We start with a nanobody of 120 residues, modelled against an SMI1/KNR4 family protein from Bacillota. All three of its CDR loops rest on the target.

The target's sequence: MSSNLIEILKNNSEVIHGQGVSISKVKEAAKMLELTFSLDYIDYLEHFGILAYDGHELTGLIGDDRTNVVNITKELWKENPLIPHNLYVIEDTGIDTIVVWQNEKGQIFQSAVGLEPVKICDSLIEFLFDY

The starting nanobody: QVQLQESGGGLVQPGGSLRLSCAASGLTFDRYIASWYRQAPGKERELVATTADIGGLTQYADSVKGRFTISRDNAKNTVSLQMNSLKPEDTAVYYCNLRIRNYPPVYDYWGQGTQVTVSS

Modelled complex:
Amino acid sequence: MSSNLIEILKNNSEVIHGQGVSISKVKEAAKMLELTFSLDYIDYLEHFGILAYDGHELTGLIGDDRTNVVNITKELWKENPLIPHNLYVIEDTGIDTIVVWQNEKGQIFQSAVGLEPVKICDSLIEFLFDY
Amino acid sequence: QVQLQESGGGLVQPGGSLRLSCAASGLTFDRYIASWYRQAPGKERELVATTADIGGLTQYADSVKGRFTISRDNAKNTVSLQMNSLKPEDTAVYYCNLRIRNYPPVYDYWGQGTQVTVSS
């Protein structure tokens, strides 16, 4: 399942990415957030570290504080107390207060400040190519 | 109102250099993926170079690697393309693009284009 994501992204010339990170760093990040990352997000982090594609700029474990998944998730939990803390940030657009989150099952949610998150799709690959 | 204005195109001999610039108004460059595309007559538009805001990531089409360099200056709302060792096959209209997704709208802005002609 997650291996299909990696093959598709590696074979797409419009995908821009960093360097993958070790599983130990991924596990450390999950521990710092006290949650479980989905299998597709783990695979993504291990292979790419950070990624941009077609107007998407995903969080990861490489780059600055704005894109570090631990830092931005903790910051945005404080800004919207209606967010369950099993959701981590996969993208913060900076437009209209829209934030995109994922849970351990790979389901993806959208929120705005002061509002509860609403599910939009079921996987990272669906998000990147259909949203 | 968002506007993108390209400059720096022109006529140059093979082996020459040009520097394209794209200035944006009506928005803040932060978080946009900025790209240069080109389109030669009778051909489809193709991606030339891309720079993401995150991580300083850049990527180039194989045909321009080592010859072209994309850069961005978010404080000035500009993206530039340094084109060296130009070849006749680089002749095209070059377009600046800024893209960001905000679910579902895609904010997708294009400049009017600037002509680059590489000819003896």

Numbering runs sequentially along each chain and follows no antibody scheme. In CDR1, Arg31 pairs with the target's Asp92. CDR2 lies against the target's Ile16 and Ile50 and reaches its Arg66. In CDR3, Arg99 and Arg101 both pair with the target's Asp54, while the residues around them meet its Thr93 and Ile95.

Every structure here, and every effect on binding, is a computational prediction, not an experimental measurement. Each design swaps one or two nanobody residues in the best design so far, which we call the reference.

We begin with histidine in place of Arg99, a swap that is expected to hurt. Arginine lies against the target's Asp54 and Gly55 and forms a salt bridge with the aspartate. Histidine keeps both neighbors and hydrogen bonds to that aspartate's side chain and backbone, but the salt bridge is gone. Histidine is usually neutral, so the positive charge is probably what is missed.

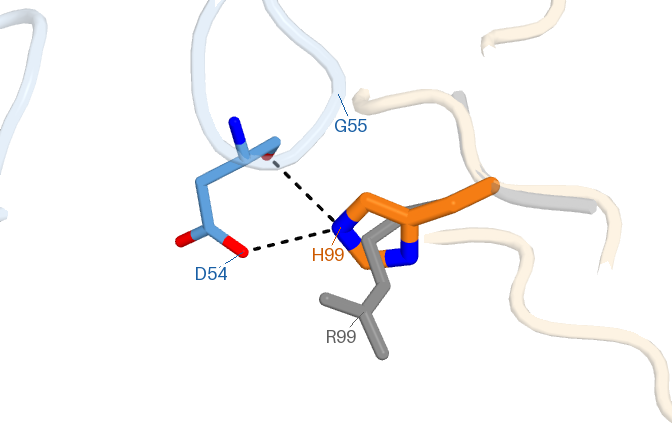
Histidine in place of Arg99 beside the target's Asp54 and Gly55, with the old side chain gray, the new one orange and the target's residues blue. Only one of the repeated predictions is pictured each time, with dashes for its possible hydrogen bonds; some don't hold up in repeat predictions, and the text doesn't count them.

Now take tyrosine in place of Gln59, together with leucine in place of Asn102. This design is expected to be a weaker binder. Glutamine hydrogen bonds to the target's backbone at Ser13 and Val15, and asparagine to the target's Thr93 and Asp96. The replacements offer only packing: tyrosine against the target's Ser13 and Ile16, leucine against its Thr93, Ile95 and Ile98. Trading away hydrogen bonds may be the cost, though we cannot divide it between the swaps.

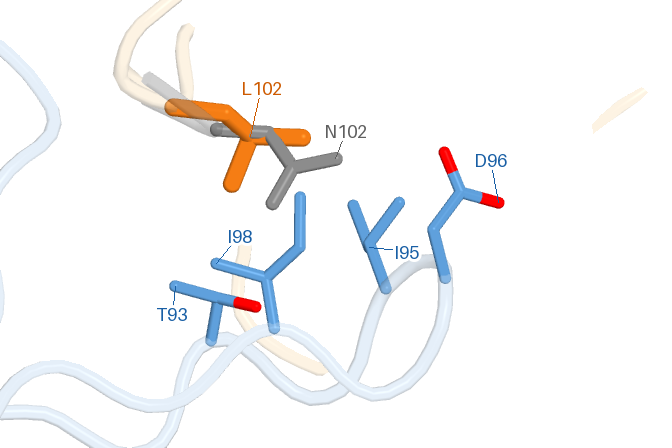
Leucine in place of Asn102, with the target's Thr93, Ile95, Asp96 and Ile98.

With valine in place of Ile54 and aspartate in place of Arg99, the nanobody is far less likely to bind, by the model. No reliable placement emerges, so we can only reason from the reference. There, isoleucine nestles among the target's Ile50, Leu51, Ala52, Glu57 and Thr67, a space valine might underfill. Aspartate would bring a negative charge up to the target's Asp54. Either could contribute.

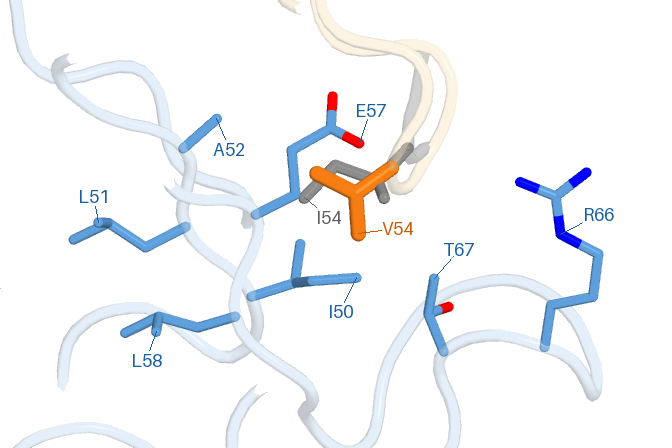
Valine in place of Ile54, among the target's Ile50, Leu51, Ala52, Glu57 and Thr67.

Next come glycine in place of Ala34 and arginine in place of Asp53. The pair is computed to be highly unfavorable, and the nanobody's position becomes uncertain. Ala34 has no consistent contact with the target, although glycine could loosen the nanobody's own fold. Asp53 forms a salt bridge with the target's Arg66, and arginine would turn that attraction into repulsion.

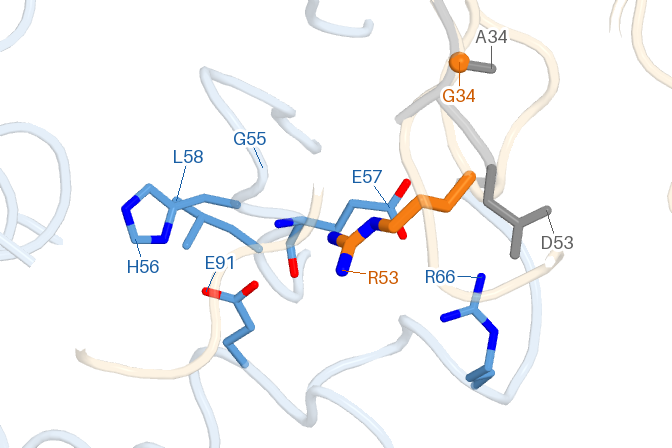
Arginine in place of Asp53 and glycine in place of Ala34, overlaid on the reference's pose near the target's Glu57 and Arg66.

Leucine in place of Arg31 is predicted to be harmful. Arginine, despite sitting near the like charge of the target's Arg66, pairs with its Asp92 and lies along its Thr93 and Gly94. Of those partners, leucine keeps only the threonine. A purely hydrocarbon side chain seems a poor match for this polar patch.

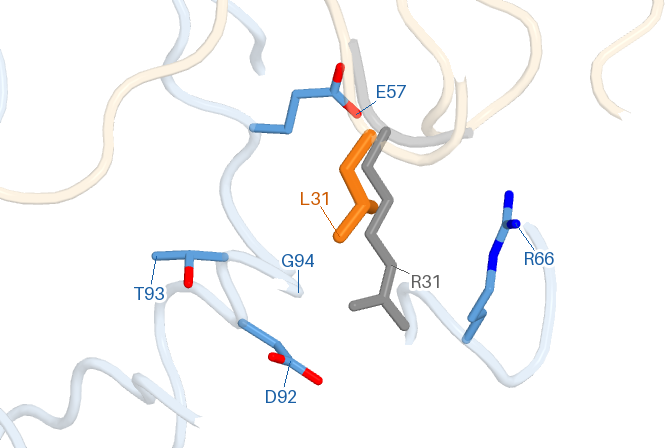
Leucine in place of Arg31, near the target's Arg66, Asp92, Thr93 and Gly94.

What about arginine in place of Asp53 by itself? The result is less likely to bind, by the model. The new arginine does find partners, forming a salt bridge with the target's Glu57 and a hydrogen bond to the backbone of its Asp92. But the bridge to the target's Arg66 disappears, and the nanobody's Arg31 loses its own bridge to that Asp92. One new charge pair apparently fails to repay the disruption.

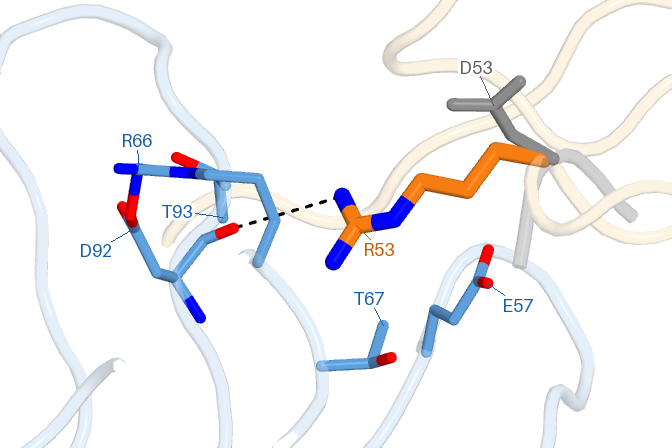
Arginine in place of Asp53, with the target's Glu57, Arg66 and Asp92.

Glutamate in place of Gln59 is computed to be unfavorable. The two have nearly the same shape, and both rest on the target's Ile16, but the hydrogen bonds to the target's backbone at Ser13 and Val15 vanish. Glutamine's amide can donate a hydrogen bond, while charged glutamate only accepts. That may explain the result, and it fits the loss of the same bonds with tyrosine.

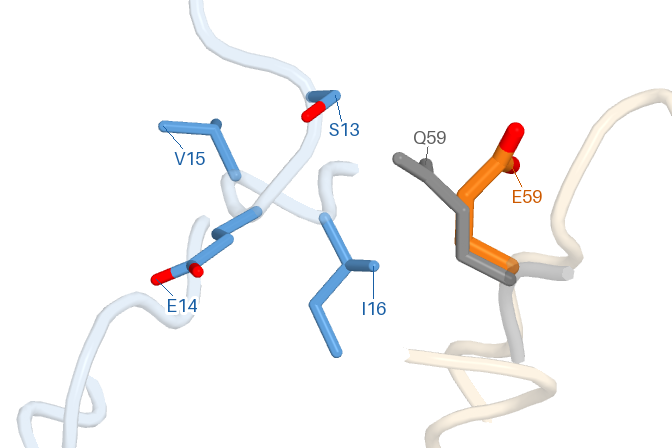
Glutamate in place of Gln59, beside the target's Ser13, Val15 and Ile16.

Putting asparagine in place of Arg31 and phenylalanine in place of Tyr32 is expected to hurt. The modelled complex is too uncertain to read new contacts from. Asparagine is short and neutral, and may fall short of the target's Asp92. Tyr32 only grazes the target's Glu57 and Ile95, so the part played by its hydroxyl is unclear.

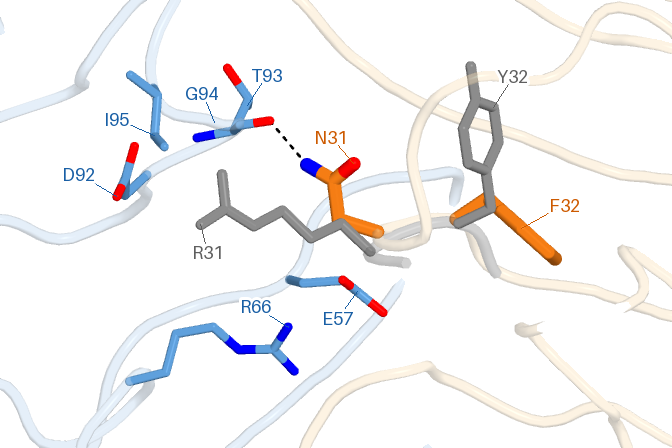
Asparagine in place of Arg31 and phenylalanine in place of Tyr32, near the target's Glu57, Asp92 and Ile95.

Then we have histidine in place of Arg31, with glycine in place of Asn102. Together they are predicted to be harmless, with no clear gain, and the reference stays. Histidine gives up the salt bridge, but hydrogen bonds to the backbone of the target's Asp92 and still lies on its Thr93 and Gly94. Glycine drops asparagine's hydrogen bonds and just brushes the target's Ile95. Neither original side chain looks indispensable, though the swaps could be offsetting each other.

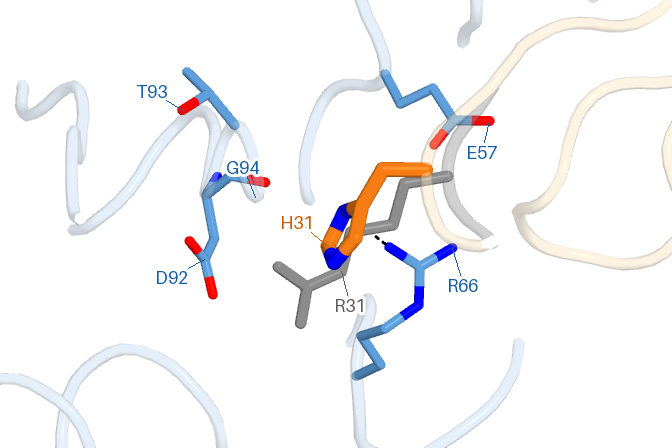
Histidine in place of Arg31, with the target's Asp92, Thr93 and Gly94.

Serine in place of Pro105 is expected to help a great deal, and this design becomes the reference. Neither residue makes a lasting contact with the target, so direct contacts cannot explain it. Nearby, the nanobody's Ile100 and Asn102 now pack against the target's Thr93. Arg31 gains a hydrogen bond to the target's backbone, while it and Ile54 shed some other contacts. Proline restricts the backbone, and removing it may let CDR3 settle more comfortably.

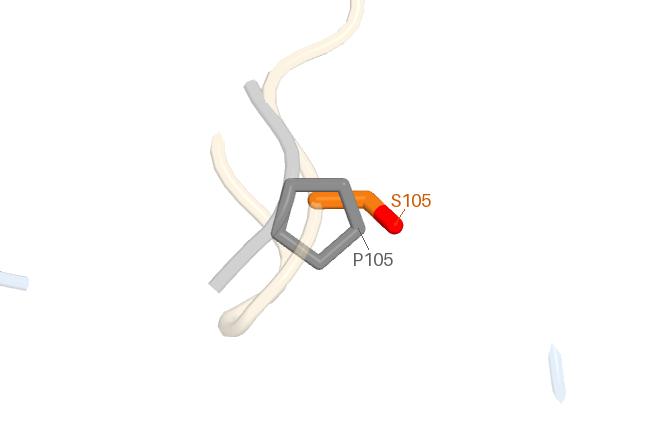
Serine in place of Pro105, with no target residue close enough to be drawn.

On that background, we put tyrosine in place of Leu57 and serine in place of Thr58. The design is expected to be a stronger binder, and it takes over as the reference, carrying Ser105 along. Leucine touches the target's Ile16, His17 and Ile50; tyrosine leaves the first, keeps the other two and adds Gly18. A broad ring may suit this surface, where glycine leaves the backbone exposed. Position 58 only skims the target's Ile16 either way, and the nanobody's Gln59 loses part of its hold. Tyrosine is the more plausible source of the gain, but the swaps are not separated.

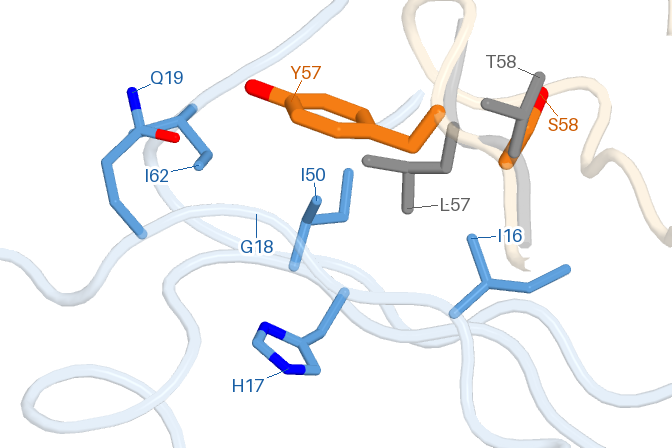
Tyrosine in place of Leu57 and serine in place of Thr58, by the target's Ile16, His17, Gly18 and Ile50.

Serine in place of Tyr57 is predicted to be very harmful, leaving no dependable binding arrangement. Serine retains a hydroxyl but has nothing like the ring that covers the target's His17, Gly18 and Ile50. Since leucine also packs here, the likely lesson is that this position needs bulk.

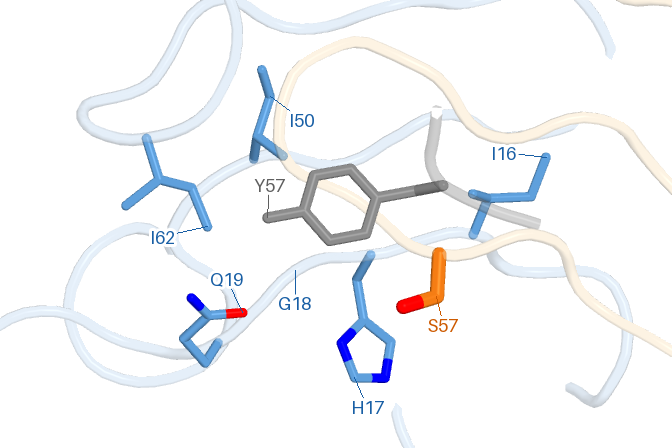
Serine in place of Tyr57, overlaid on the reference's pose near the target's His17, Gly18 and Ile50.

We return to arginine in place of Asp53, now on the current reference. It is expected to hurt badly, and this time the model cannot place the nanobody with confidence. Aspartate still pairs with the target's Arg66 in the reference, so reversing the charge remains the probable problem, even with the target's acidic Glu57 close by.

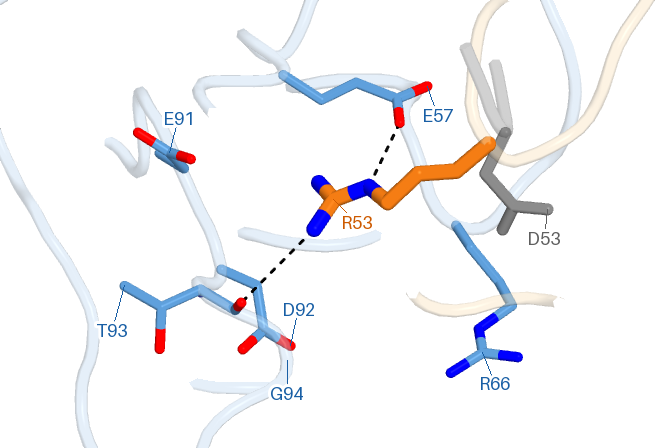
Arginine in place of Asp53, near the target's Glu57, Arg66, Glu91 and Asp92.

Methionine in place of Arg31, combined with phenylalanine in place of Tyr57, is expected to give a much weaker binder. Phenylalanine keeps tyrosine's packing partners and adds the target's Ile62. Methionine loses the salt bridge and hydrogen bond to the target's Asp92 and rests on its Glu57 instead. That echoes leucine at position 31, although the missing hydroxyl at position 57 may matter too.

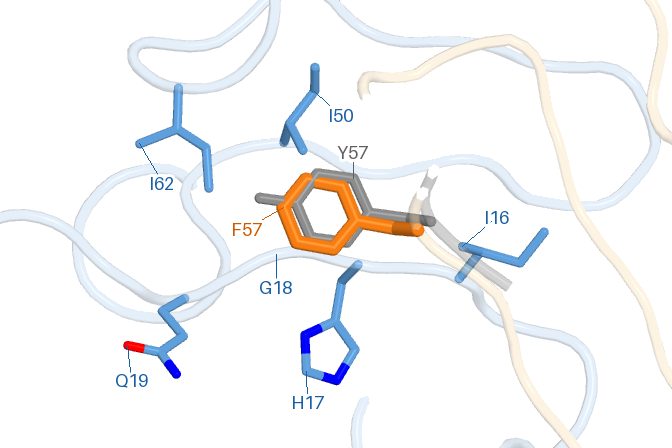
Phenylalanine in place of Tyr57, with the target's His17, Gly18, Ile50 and Ile62.

Tryptophan in place of Thr50 is computed to be strongly unfavorable. Threonine rests on the target's Ile16, and tryptophan extends that contact to its Ser13 and Glu14. Meanwhile, the nanobody's Leu47 comes off that Glu14, and the nanobody's Ala52 comes off that Ile16. The large ring seems to gain its contacts by crowding out its neighbors.

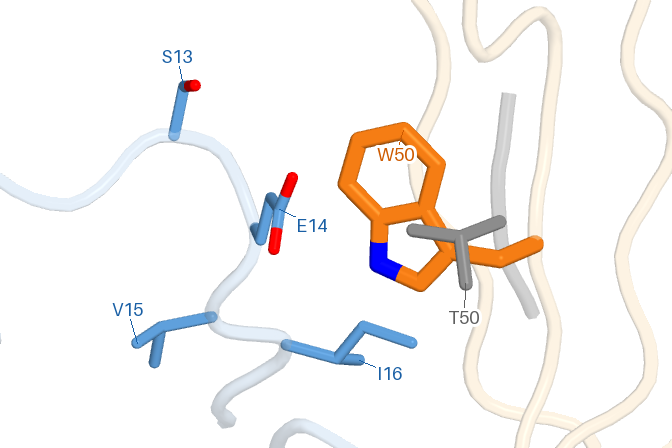
Tryptophan in place of Thr50, against the target's Ser13, Glu14 and Ile16.

Tyrosine in place of the nanobody's Gly55 makes binding far less likely, by the model, and no trustworthy complex results. In the reference, this glycine's backbone hydrogen bonds to the target's Asp64. A bulky side chain may block that close approach, or disfavor a loop shape that glycine adopts easily.

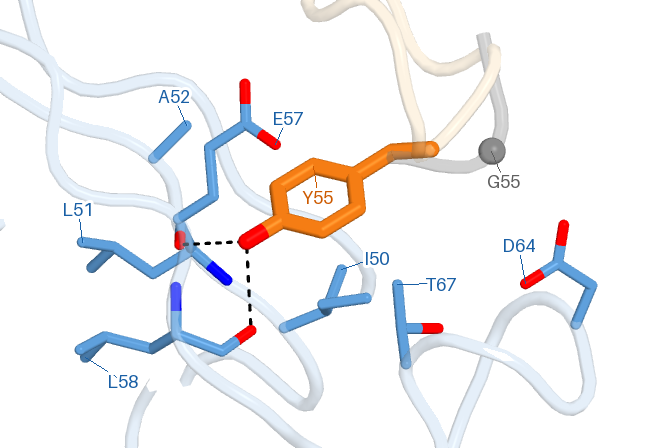
Tyrosine in place of the nanobody's Gly55, near the target's Ile50, Asp64 and Thr67.

Tyrosine in place of Arg31, along with arginine in place of the nanobody's Gly55, is predicted to be severely harmful. The new contacts are unknown, because the placement is again uncertain. Tyrosine cannot make a salt bridge to the target's Asp92. Arginine could in principle pair with its Asp64, but brings bulk where tyrosine has already fared poorly. We cannot say how much each contributes.

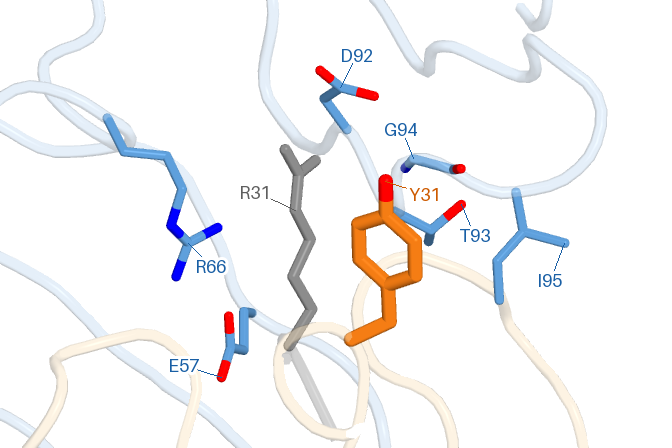
Tyrosine in place of Arg31, overlaid on the reference's pose near the target's Arg66, Asp92 and Thr93.

The best design overall therefore has tyrosine in place of Leu57, serine in place of Thr58 and serine in place of Pro105. It is expected to be a much stronger binder than the start, and its interface is modelled with confidence.

Its sequence: QVQLQESGGGLVQPGGSLRLSCAASGLTFDRYIASWYRQAPGKERELVATTADIGGYSQYADSVKGRFTISRDNAKNTVSLQMNSLKPEDTAVYYCNLRIRNYPSVYDYWGQGTQVTVSS

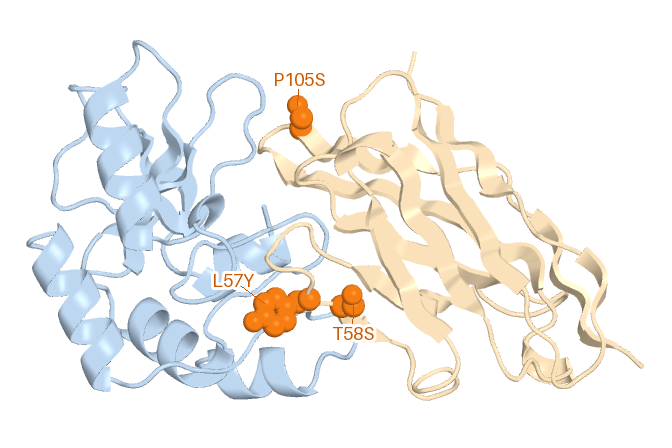
The whole final complex, with the target pale blue, the nanobody pale orange and the side chains that differ from the start as orange spheres.

So what does this target want from a binder? The predictions favor matched charges: aspartate at nanobody position 53 for the target's Arg66, and arginine at 99, alongside the unvaried Arg101, for the target's Asp54. At 31 they favor a side chain that can bond to the target's Asp92, with arginine retained and histidine tolerated in one paired swap.

Along CDR2, they favor a compact residue at 50, glycine at 55 and glutamine's amide at 59 for the target's backbone. Position 57 appears to need a substantial side chain over the target's His17, Gly18 and Ile50, and the best design has tyrosine there, beside Ser58. Ile54 sits among mostly nonpolar target residues, though it is never varied alone. In CDR3, where positions 100 and 102 meet the target's Thr93 and Ile95, the predictions strongly favor serine over proline at nearby 105, which has no steady target contact itself.

They argue against reversing the charge at 53, removing it at 99, placing a greasy side chain at 31, adding bulk at 50 or 55, shrinking 57 to serine, and putting an acid at 59.